Q: What is the target, and where does the nanobody sit?

A: It is a COQ10 START domain-containing protein from flowering plants. The site spans several strands, neighboring loops and the N-terminal stretch. The structures are models, so every effect on binding is a prediction, not a measurement.

Q: Both chains are numbered sequentially, without antibody numbering.

Target: MSLIQKGGGASALQDKEPESTETLSGDGVCIEIKRIGRNFRKIRSKVGIDASLDTVWNIMTDYEKLADIIPGLVVSKLVEKKGNSARLYQIAQQNLPLGLKFNAKVVLDCYEKDLEISPFGKKRDIEFKMVEGDFQCFEGKWSIEQLNGGQCKDSEASFDQNFQTSLSYAVDVKPKLWLPVHLIEGRICREIKTNLTSIGEEAKKVFGTLRSL

Starting nanobody: QVQLVESGGGSVQAGGSLRLSCAASGQIYLINKLGWFRQAPGKEREGVAALRFFEGTIYYADSVKGRFTVSLDNAKNTVYLQMNSLKPEDTALYYCAADTSFADSDELFVDEAYWGQGTQVTVSA

In silico complex, binder last:
């Protein structure tokens, strides 16, 4: 890694298939879409959450209750859990124009990573990979980051309230060839925005309740 | 959006010290890298130091290693650049910049970083 002045190049075509990148912002959610060739998408997203990392972690790892929180997730069943590994069966449903509905079914292997601590905060990830389902490729991770861990003056409660927590969702997705990618891309991004917002509101509610007790 | 405000610039004799501050506000959870840059008269802007926020990794230009130190105050959302043993060639307008991109690039910063307005450092012989 080197220190580089402003103005780094965006020559994605030098060594690779055609790539394009688009950034979307709305409702406090930032989404980056990297388009690689005709039908492969790398989508990265992040939202700020008014809750502790532990609160968000507990929500995200309560796998069978995720369907109650995430609007497009109609089924989330824990098939098997062994230590930090979990296998989930999930069905996501999207409403399409003209009253049509689309279901995406996946069997995901999830890997709960250890808490990482640094001088600047803490982070905990859930990696996931589709082992069977309605995509050609579907894999990525959830990342929860909280800045301001461990630094405090014990006499000031505001230190606990000055943390900055974010939830990131990263997915590499390649739909099966019969799916028109441009039709599903926009819906995927809207779904990600809605899901992150819903998780954030639930986390804020849970965290606020704990603080008021 | 992210806003950055630098402060702490000034005039000092060679061998002296200054501490620059970069206060971040707005959607600071989007920041993944923050760096210090400088531009001397008649020269191109150059990188001085950079910090990857979560990993805590700090990078320094060869010209400032051992003299400059980056630190972070999470409670104030402020990054500091402690500049010791200053030389006349350190005279420049110093900027902080925040990178909010998701790219896993070999480059430390990419286009469309958020920039402060800069703070002047002048080192007299």
């Amino acid at each position: 890694m080197s220190l580089i002045q402003k103005g780094g190049g965006a020559s994605a075509l030098q060594d690779k298939e055609p790539e394009s990148t688009e950034t979307l912002s709305g409702d406090g959610v930032c989404i980056e879409i990297k388009r690689i060739g005709r039908n492969f998408r790398k989508i990265r997203s992040k939202v700020g959450i008014d809750a502790s990392l532990d609160t968000v972690w507990n929500i995200m790892t309560d796998y069978e209750k995720l369907a109650d929180i995430i609007p497009g997730l109609v089924v989330s069943k824990l098939v098997e859990k062994k230590g930090n590994s979990a296998r989930l069966y999930q069905i996501a449903q999207q409403n399409l124009p003209l009253g049509l509905k689309f279901n995406a079914k996946v069997v995901l292997d999830c890997y709960e990573k250890d808490l990482e601590i640094s001088p600047f905060g803490k982070k905990r990830d859930i990696e996931f990979k589709m082992v069977e389902g309605d995509f050609q490729c579907f894999e990525g991770k959830w990342s929860i980051e909280q800045l301001n861990g461990g630094q405090c003056k014990d006499s000031e409660a505001s230190f606990d309230q000055n943390f900055q927590t974010s939830l990131s969702y990263a997915v590499d997705v390649k739909p099966k060839l019969w799916l028109p990618v441009h039709l599903i891309e926009g819906r995927i991004c809207r779904e990600i925005k809605t899901n992150l917002t819903s998780i954030g509101e639930e986390a804020k509610k849970v965290f606020g309740t704990l603080r008021s007790l | 959006q992210v806003q950055l405000v630098e402060s702490g610039g000034g005039s000092v004799q060679a061998g002296g010290s200054l501490r620059l501050s970069c206060a971040a506000s707005g959607q600071i959870y989007l920041i993944n890298k923050l760096g210090w840059f400088r531009q001397a008269p008649g020269k191109e802007r150059e990188g001085v130091a950079a910090l990857r926020f979560f990993e805590g990794t700090i990078y320094y230009a060869d010209s400032v290693k051992g003299r400059f130190t980056v630190s972070l105050d999470n409670a104030k959302n402020t990054v500091y650049l402690q500049m010791n043993s200053l030389k006349p060639e350190d005279t420049a307008l110093y900027y902080c910049a925040a990178d909010t991109s998701f790219a896993d690039s070999d480059e430390l910063f990419v286009d469309e970083a958020y920039w402060g307005q800069g703070t002047q450092v002048t080192v007299s012989a």

With this nanobody as the template, what do L30E and G56M do?

A: CDR1's L30 rests against target K46, and CDR2's G56 grazes target F120. The pair is predicted to diminish binding sharply. No reliable pose emerges, so neither mutation can be singled out.

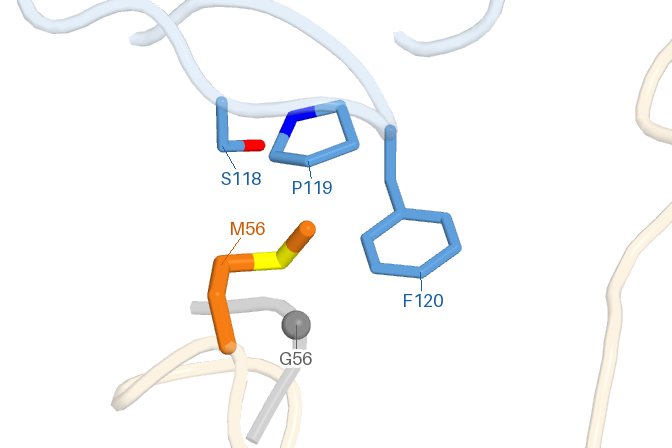
G56M near target S118, P119 and F120, overlaid on the template's pose, with the old side chain gray, the new orange and target residues blue. The close-ups each come from a single predicted structure, whose polar contacts are dashed; the text counts only contacts that most of the models share.

Q: And L30D with E107I?

A: L30 again gives up its leucine beside target K46, while CDR3's E107 brushes target I4 and G8. Predicted binding diminishes greatly, with no dependable pose. Both variants with an acid at 30 suffer, hinting that it is unwelcome, though neither isolates it.

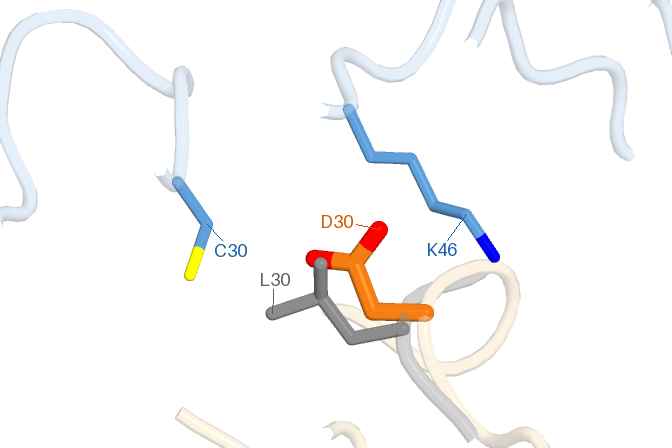
L30D near target C30 and K46, overlaid on the template's pose.

Q: What about F54P and L108F?

A: CDR2's F54 lies against target E116 and G121 through K123, and hydrogen-bonds to S118 through backbone. CDR3's L108 skims the target's first four residues. This variant is predicted to diminish binding severely, and its placement is uncertain. Proline lacks both a broad ring and an amide hydrogen, which may matter, but L108F could contribute.

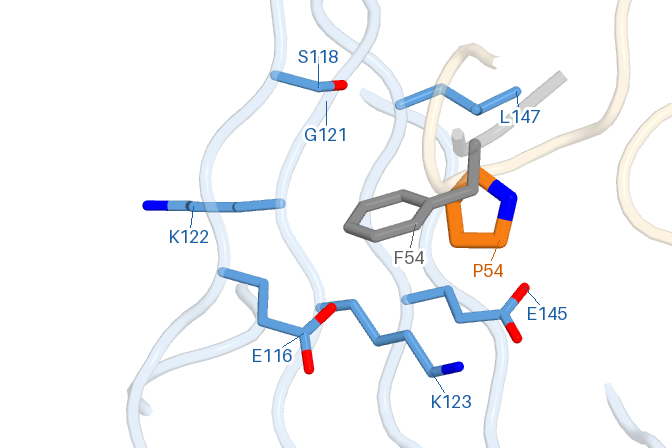
F54P with target E116, S118, G121 through K123, E145 and L147.

Q: How do Y29F and A103W fare?

A: CDR1's Y29 covers target K46, V47, G48 and S166 and hydrogen-bonds to G28's backbone; CDR3's A103 has no stable partner. Together they are predicted to boost binding, and both enter the template. In a shifted pose, F29 keeps that packing and gains a backbone hydrogen bond with target K46. W103 hydrogen-bonds to target E32 and lies against K34, K42 and R44. Its indole plausibly suits those long side chains, though the credit is shared.

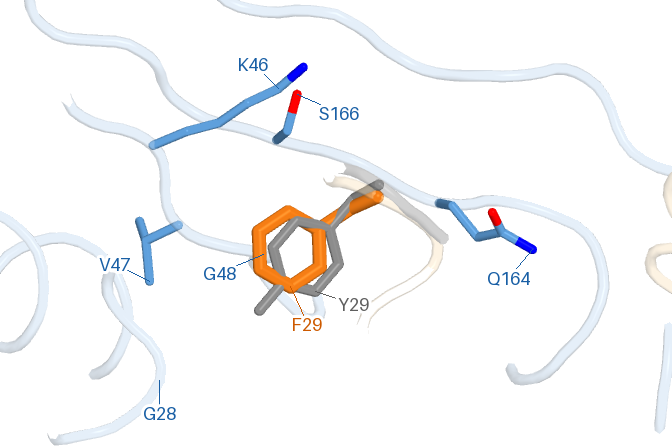
Y29F with target G28, K46, V47, G48, Q164 and S166.

Q: What does F53S do alone?

A: CDR2's F53 makes no lasting target contact. Predicted binding is essentially unchanged, so the template stands. S53 only grazes target F120 and E145, suggesting a peripheral position.

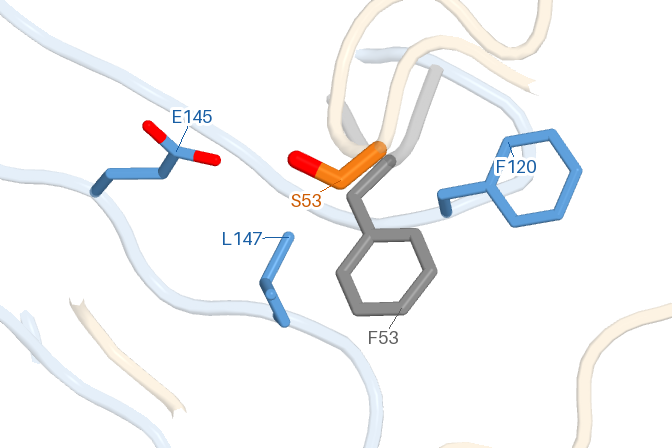
F53S with target F120, E145 and L147.

Q: And G56F with F102L?

A: G56 brushes target F120, and CDR3's F102 covers target C30, E32 and R44 through K46. Binding is predicted to hold level, and neither is kept. F56 meets target P119 and F120, while L102 retains the old contacts and adds a backbone hydrogen bond with E32. Extra contacts apparently need not bring a gain.

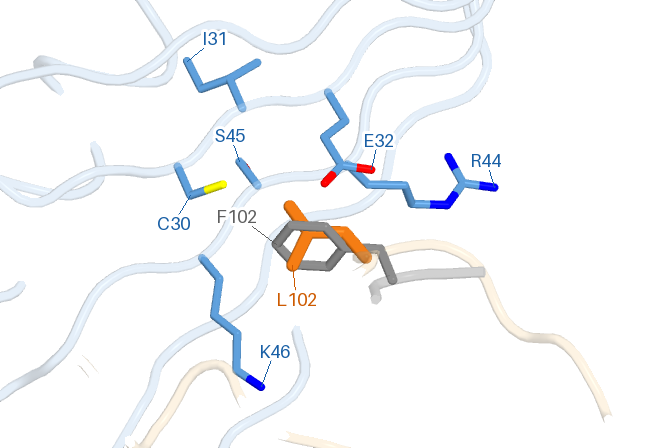
F102L with target C30 through E32 and R44 through K46.

Q: Suppose F102L comes with L30R?

A: F102 sits as before, and L30 now touches target C30 and K46. The combination is predicted to boost binding and becomes the template. The pose moves: R30 keeps only target C30, while L102 adds I31 and the backbone bond with E32. F102L's earlier neutral pairing points toward arginine or the combination, but R30 shows no salt bridge to explain the gain.

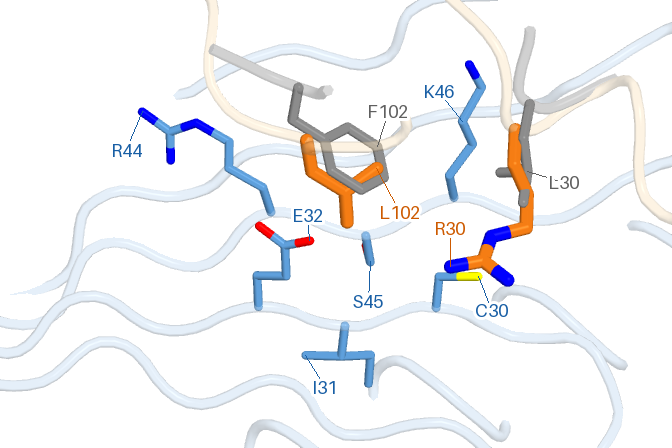
F102L and L30R with target C30 through E32 and R44 through K46.

Q: What happens with F29E and V110W?

A: F29 lies across target K46 through G48 and S166; CDR3's V110 just reaches target K6. Predicted binding diminishes steeply. In an altered pose, E29 keeps the backbone bond but loses packing with target K46 and V47, W110 finds no stable partner, and L102's bond to target E32 disappears. A carboxylate probably replaces the ring poorly.

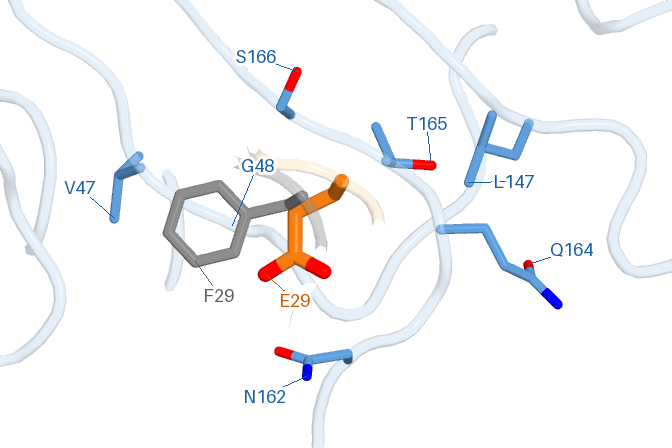
F29E with target V47, G48, L147, N162 and Q164 through S166.

Q: How about E107L and F109S?

A: In CDR3, E107 grazes target L13 and F109 has no consistent contact. The prediction shows no real change, so both are dropped. The pose shifts, L107 settles against target L3, I4 and Q5, and S109 brushes Q5. Added packing on this terminal stretch seems worth little.

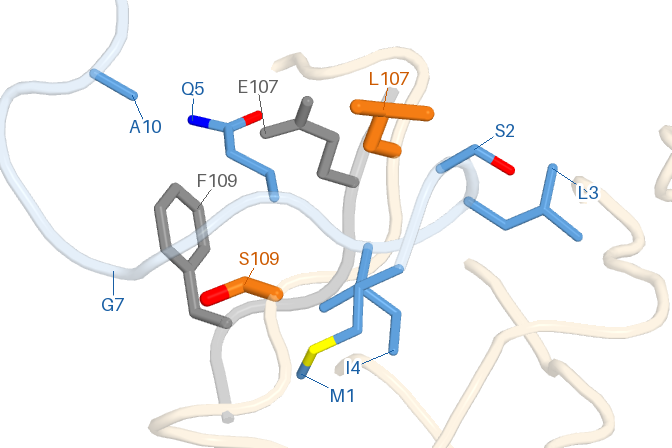
E107L and F109S with target M1 through Q5, G7 and A10.

Q: And I28T with F53S?

A: CDR1's I28 leans on target Q164, while F53 now skims target F120. These are predicted to boost binding, and both are kept. T28 hydrogen-bonds to target Q164; S53 only brushes F120 and L147. Since F53S alone was neutral on an earlier template, the hydroxyl meeting glutamine's amide is the likelier cause.

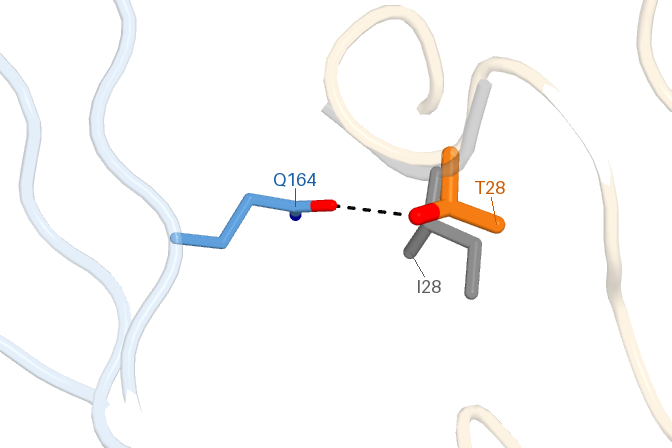
I28T with target Q164.

Q: What does K33A do?

A: CDR1's K33 has no persistent target partner. Trimming it is predicted to boost binding, so A33 joins the template. Alanine touches nothing steadily either, and L102 loses its bond to target E32 and its contact with S45. The contacts leave this gain unexplained.

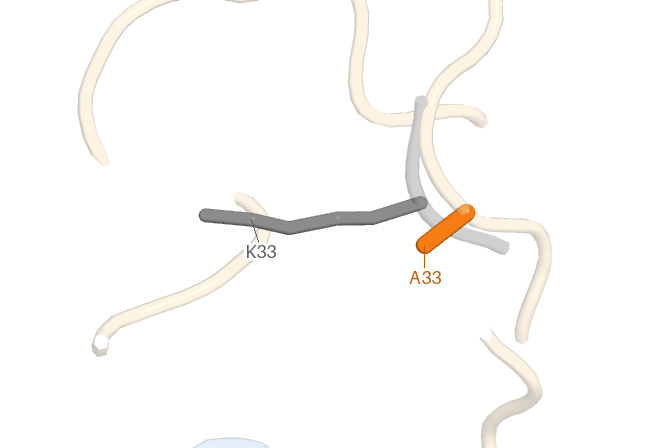
K33A, with no target residue close enough to draw.

Q: What about F54L?

A: F54 now contacts target E116, S118, G121 through K123, E145 and L147. Predicted binding stays about the same, and the template retains phenylalanine. L54 keeps all that packing except E116, and trades the S118 bond for a backbone-to-backbone one with target F120. Hydrophobic bulk seems to matter more than aromaticity.

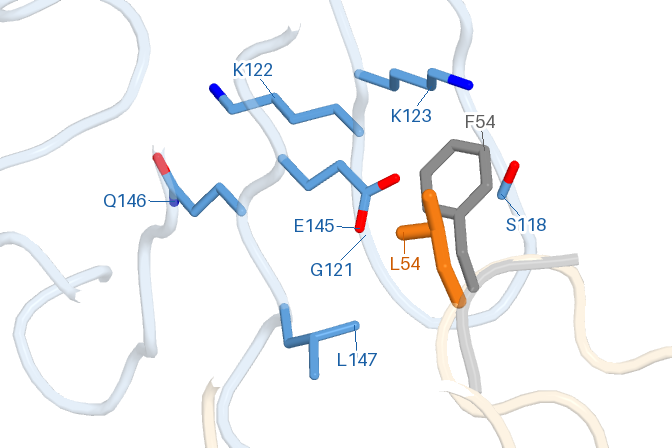
F54L with target S118, G121 through K123 and E145 through L147.

Q: And F29L together with F54R?

A: F29 covers target C30 and K46 through G48, and F54 occupies its broad patch around target K123. The variant is predicted to diminish binding drastically. No trustworthy pose remains; changing two well-packed rings at once may remove too much support.

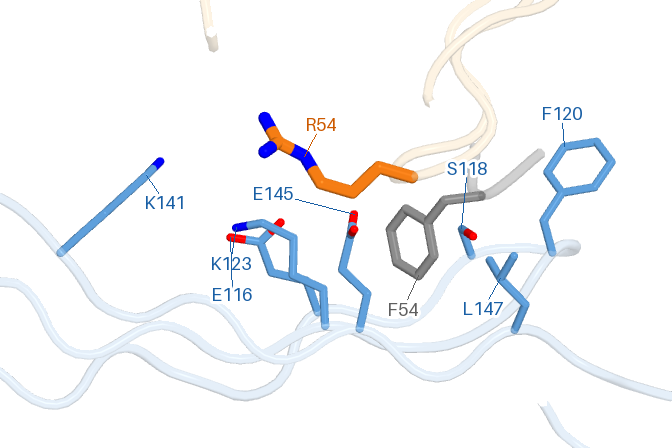
F54R with target E116, S118, F120, K123, K141, E145 and L147.

Q: What if F29L comes with S53N?

A: F29 has those same contacts, and S53 grazes target F120 and L147. Here binding is predicted to diminish clearly. L29 holds only target V47 and G48, losing C30 and K46, while N53 meets L147. T28's bond to target Q164 also goes. Leucine probably covers this strand less well than a ring, though S53N may contribute.

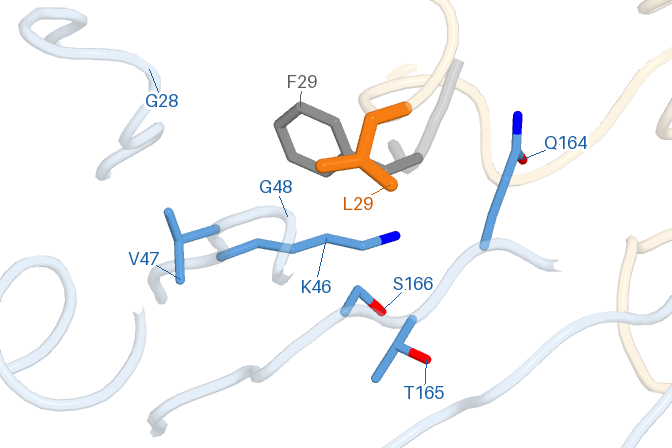
F29L with target G28, K46 through G48 and Q164 through S166.

Q: How do L51K and E112M turn out?

A: CDR2's L51 rests on target F120, and CDR3's E112 sits near the like-charged target E32. Predicted binding diminishes heavily. K51 still meets F120 and M112 has no stable contact, but the pose shifts and nanobody Y59 leaves target M1 and L3. A charge against that aromatic ring may cost more than removing the repulsion saves.

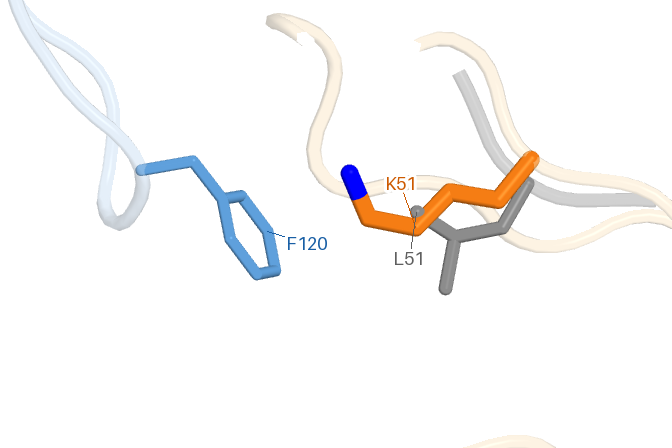
L51K with target F120.

Q: And F54R by itself?

A: F54 spans the target from E116 and K123 to E145 and L147. This single mutation is predicted to diminish binding greatly. R54 keeps the S118 bond and forms a salt bridge with target E145, but approaches the positive K123 and loses most of the packing. The bridge apparently cannot repay those costs, and F54R may account for much of the loss seen alongside F29L.

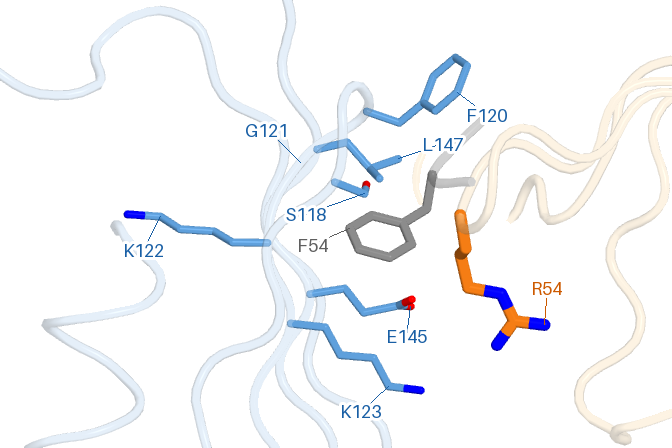
F54R with target S118, F120 through K123, E145 and L147.

Q: What about R30K and E55T?

A: R30 touches target C30, and CDR2's E55 skims target S118, P119 and K123. Binding is predicted to stay much as it is, and neither is adopted. K30 keeps target C30, while T55 brushes S118 through F120. Either basic residue seems acceptable at 30.

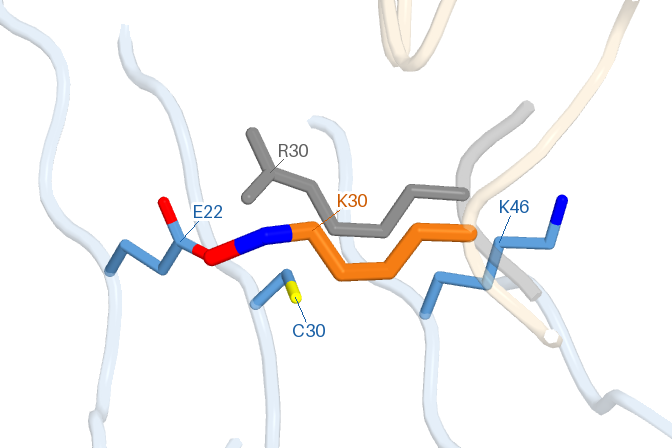
R30K with target E22, C30 and K46.

Q: Which design comes out best?

A: The template carrying I28T, Y29F, L30R, K33A, F53S, F102L and A103W. Its modeled interface is confident, and the mutations together are predicted to boost binding greatly over the start.

Its sequence: QVQLVESGGGSVQAGGSLRLSCAASGQTFRINALGWFRQAPGKEREGVAALRSFEGTIYYADSVKGRFTVSLDNAKNTVYLQMNSLKPEDTALYYCAADTSLWDSDELFVDEAYWGQGTQVTVSA

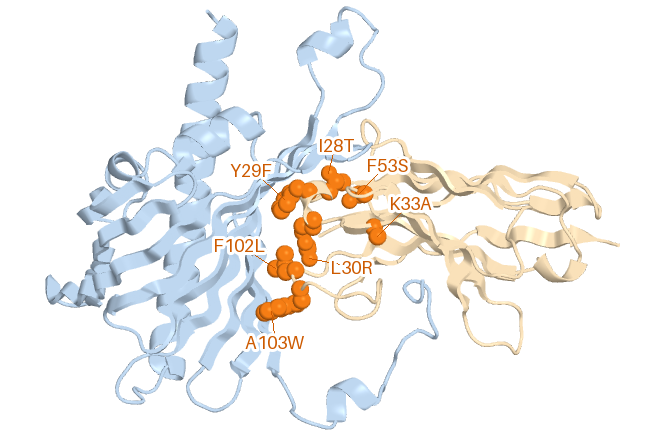
The whole final complex, with the target pale blue, the nanobody pale orange and side chains that differ from the start as orange spheres.

Q: What does this target want from a binder?

A: The predictions favor hydrophobic side chains laid across its largely polar surface. On the nanobody, that means phenylalanine at 29 against target K46 through G48, phenylalanine or leucine at 54 between target K123 and L147, and leucine at 51 on target F120. In CDR3, they favor leucine at 102 and tryptophan at 103 around target E32 and R44. Threonine at 28 suits target Q164, arginine or lysine suits 30, and alanine beats lysine at 33.

They disfavor arginine at 54 and, less certainly because these came in pairs, proline at 54, glutamate or leucine at 29, acids at 30 and lysine at 51. Keeping broad packing appears to matter more than gaining a lone salt bridge.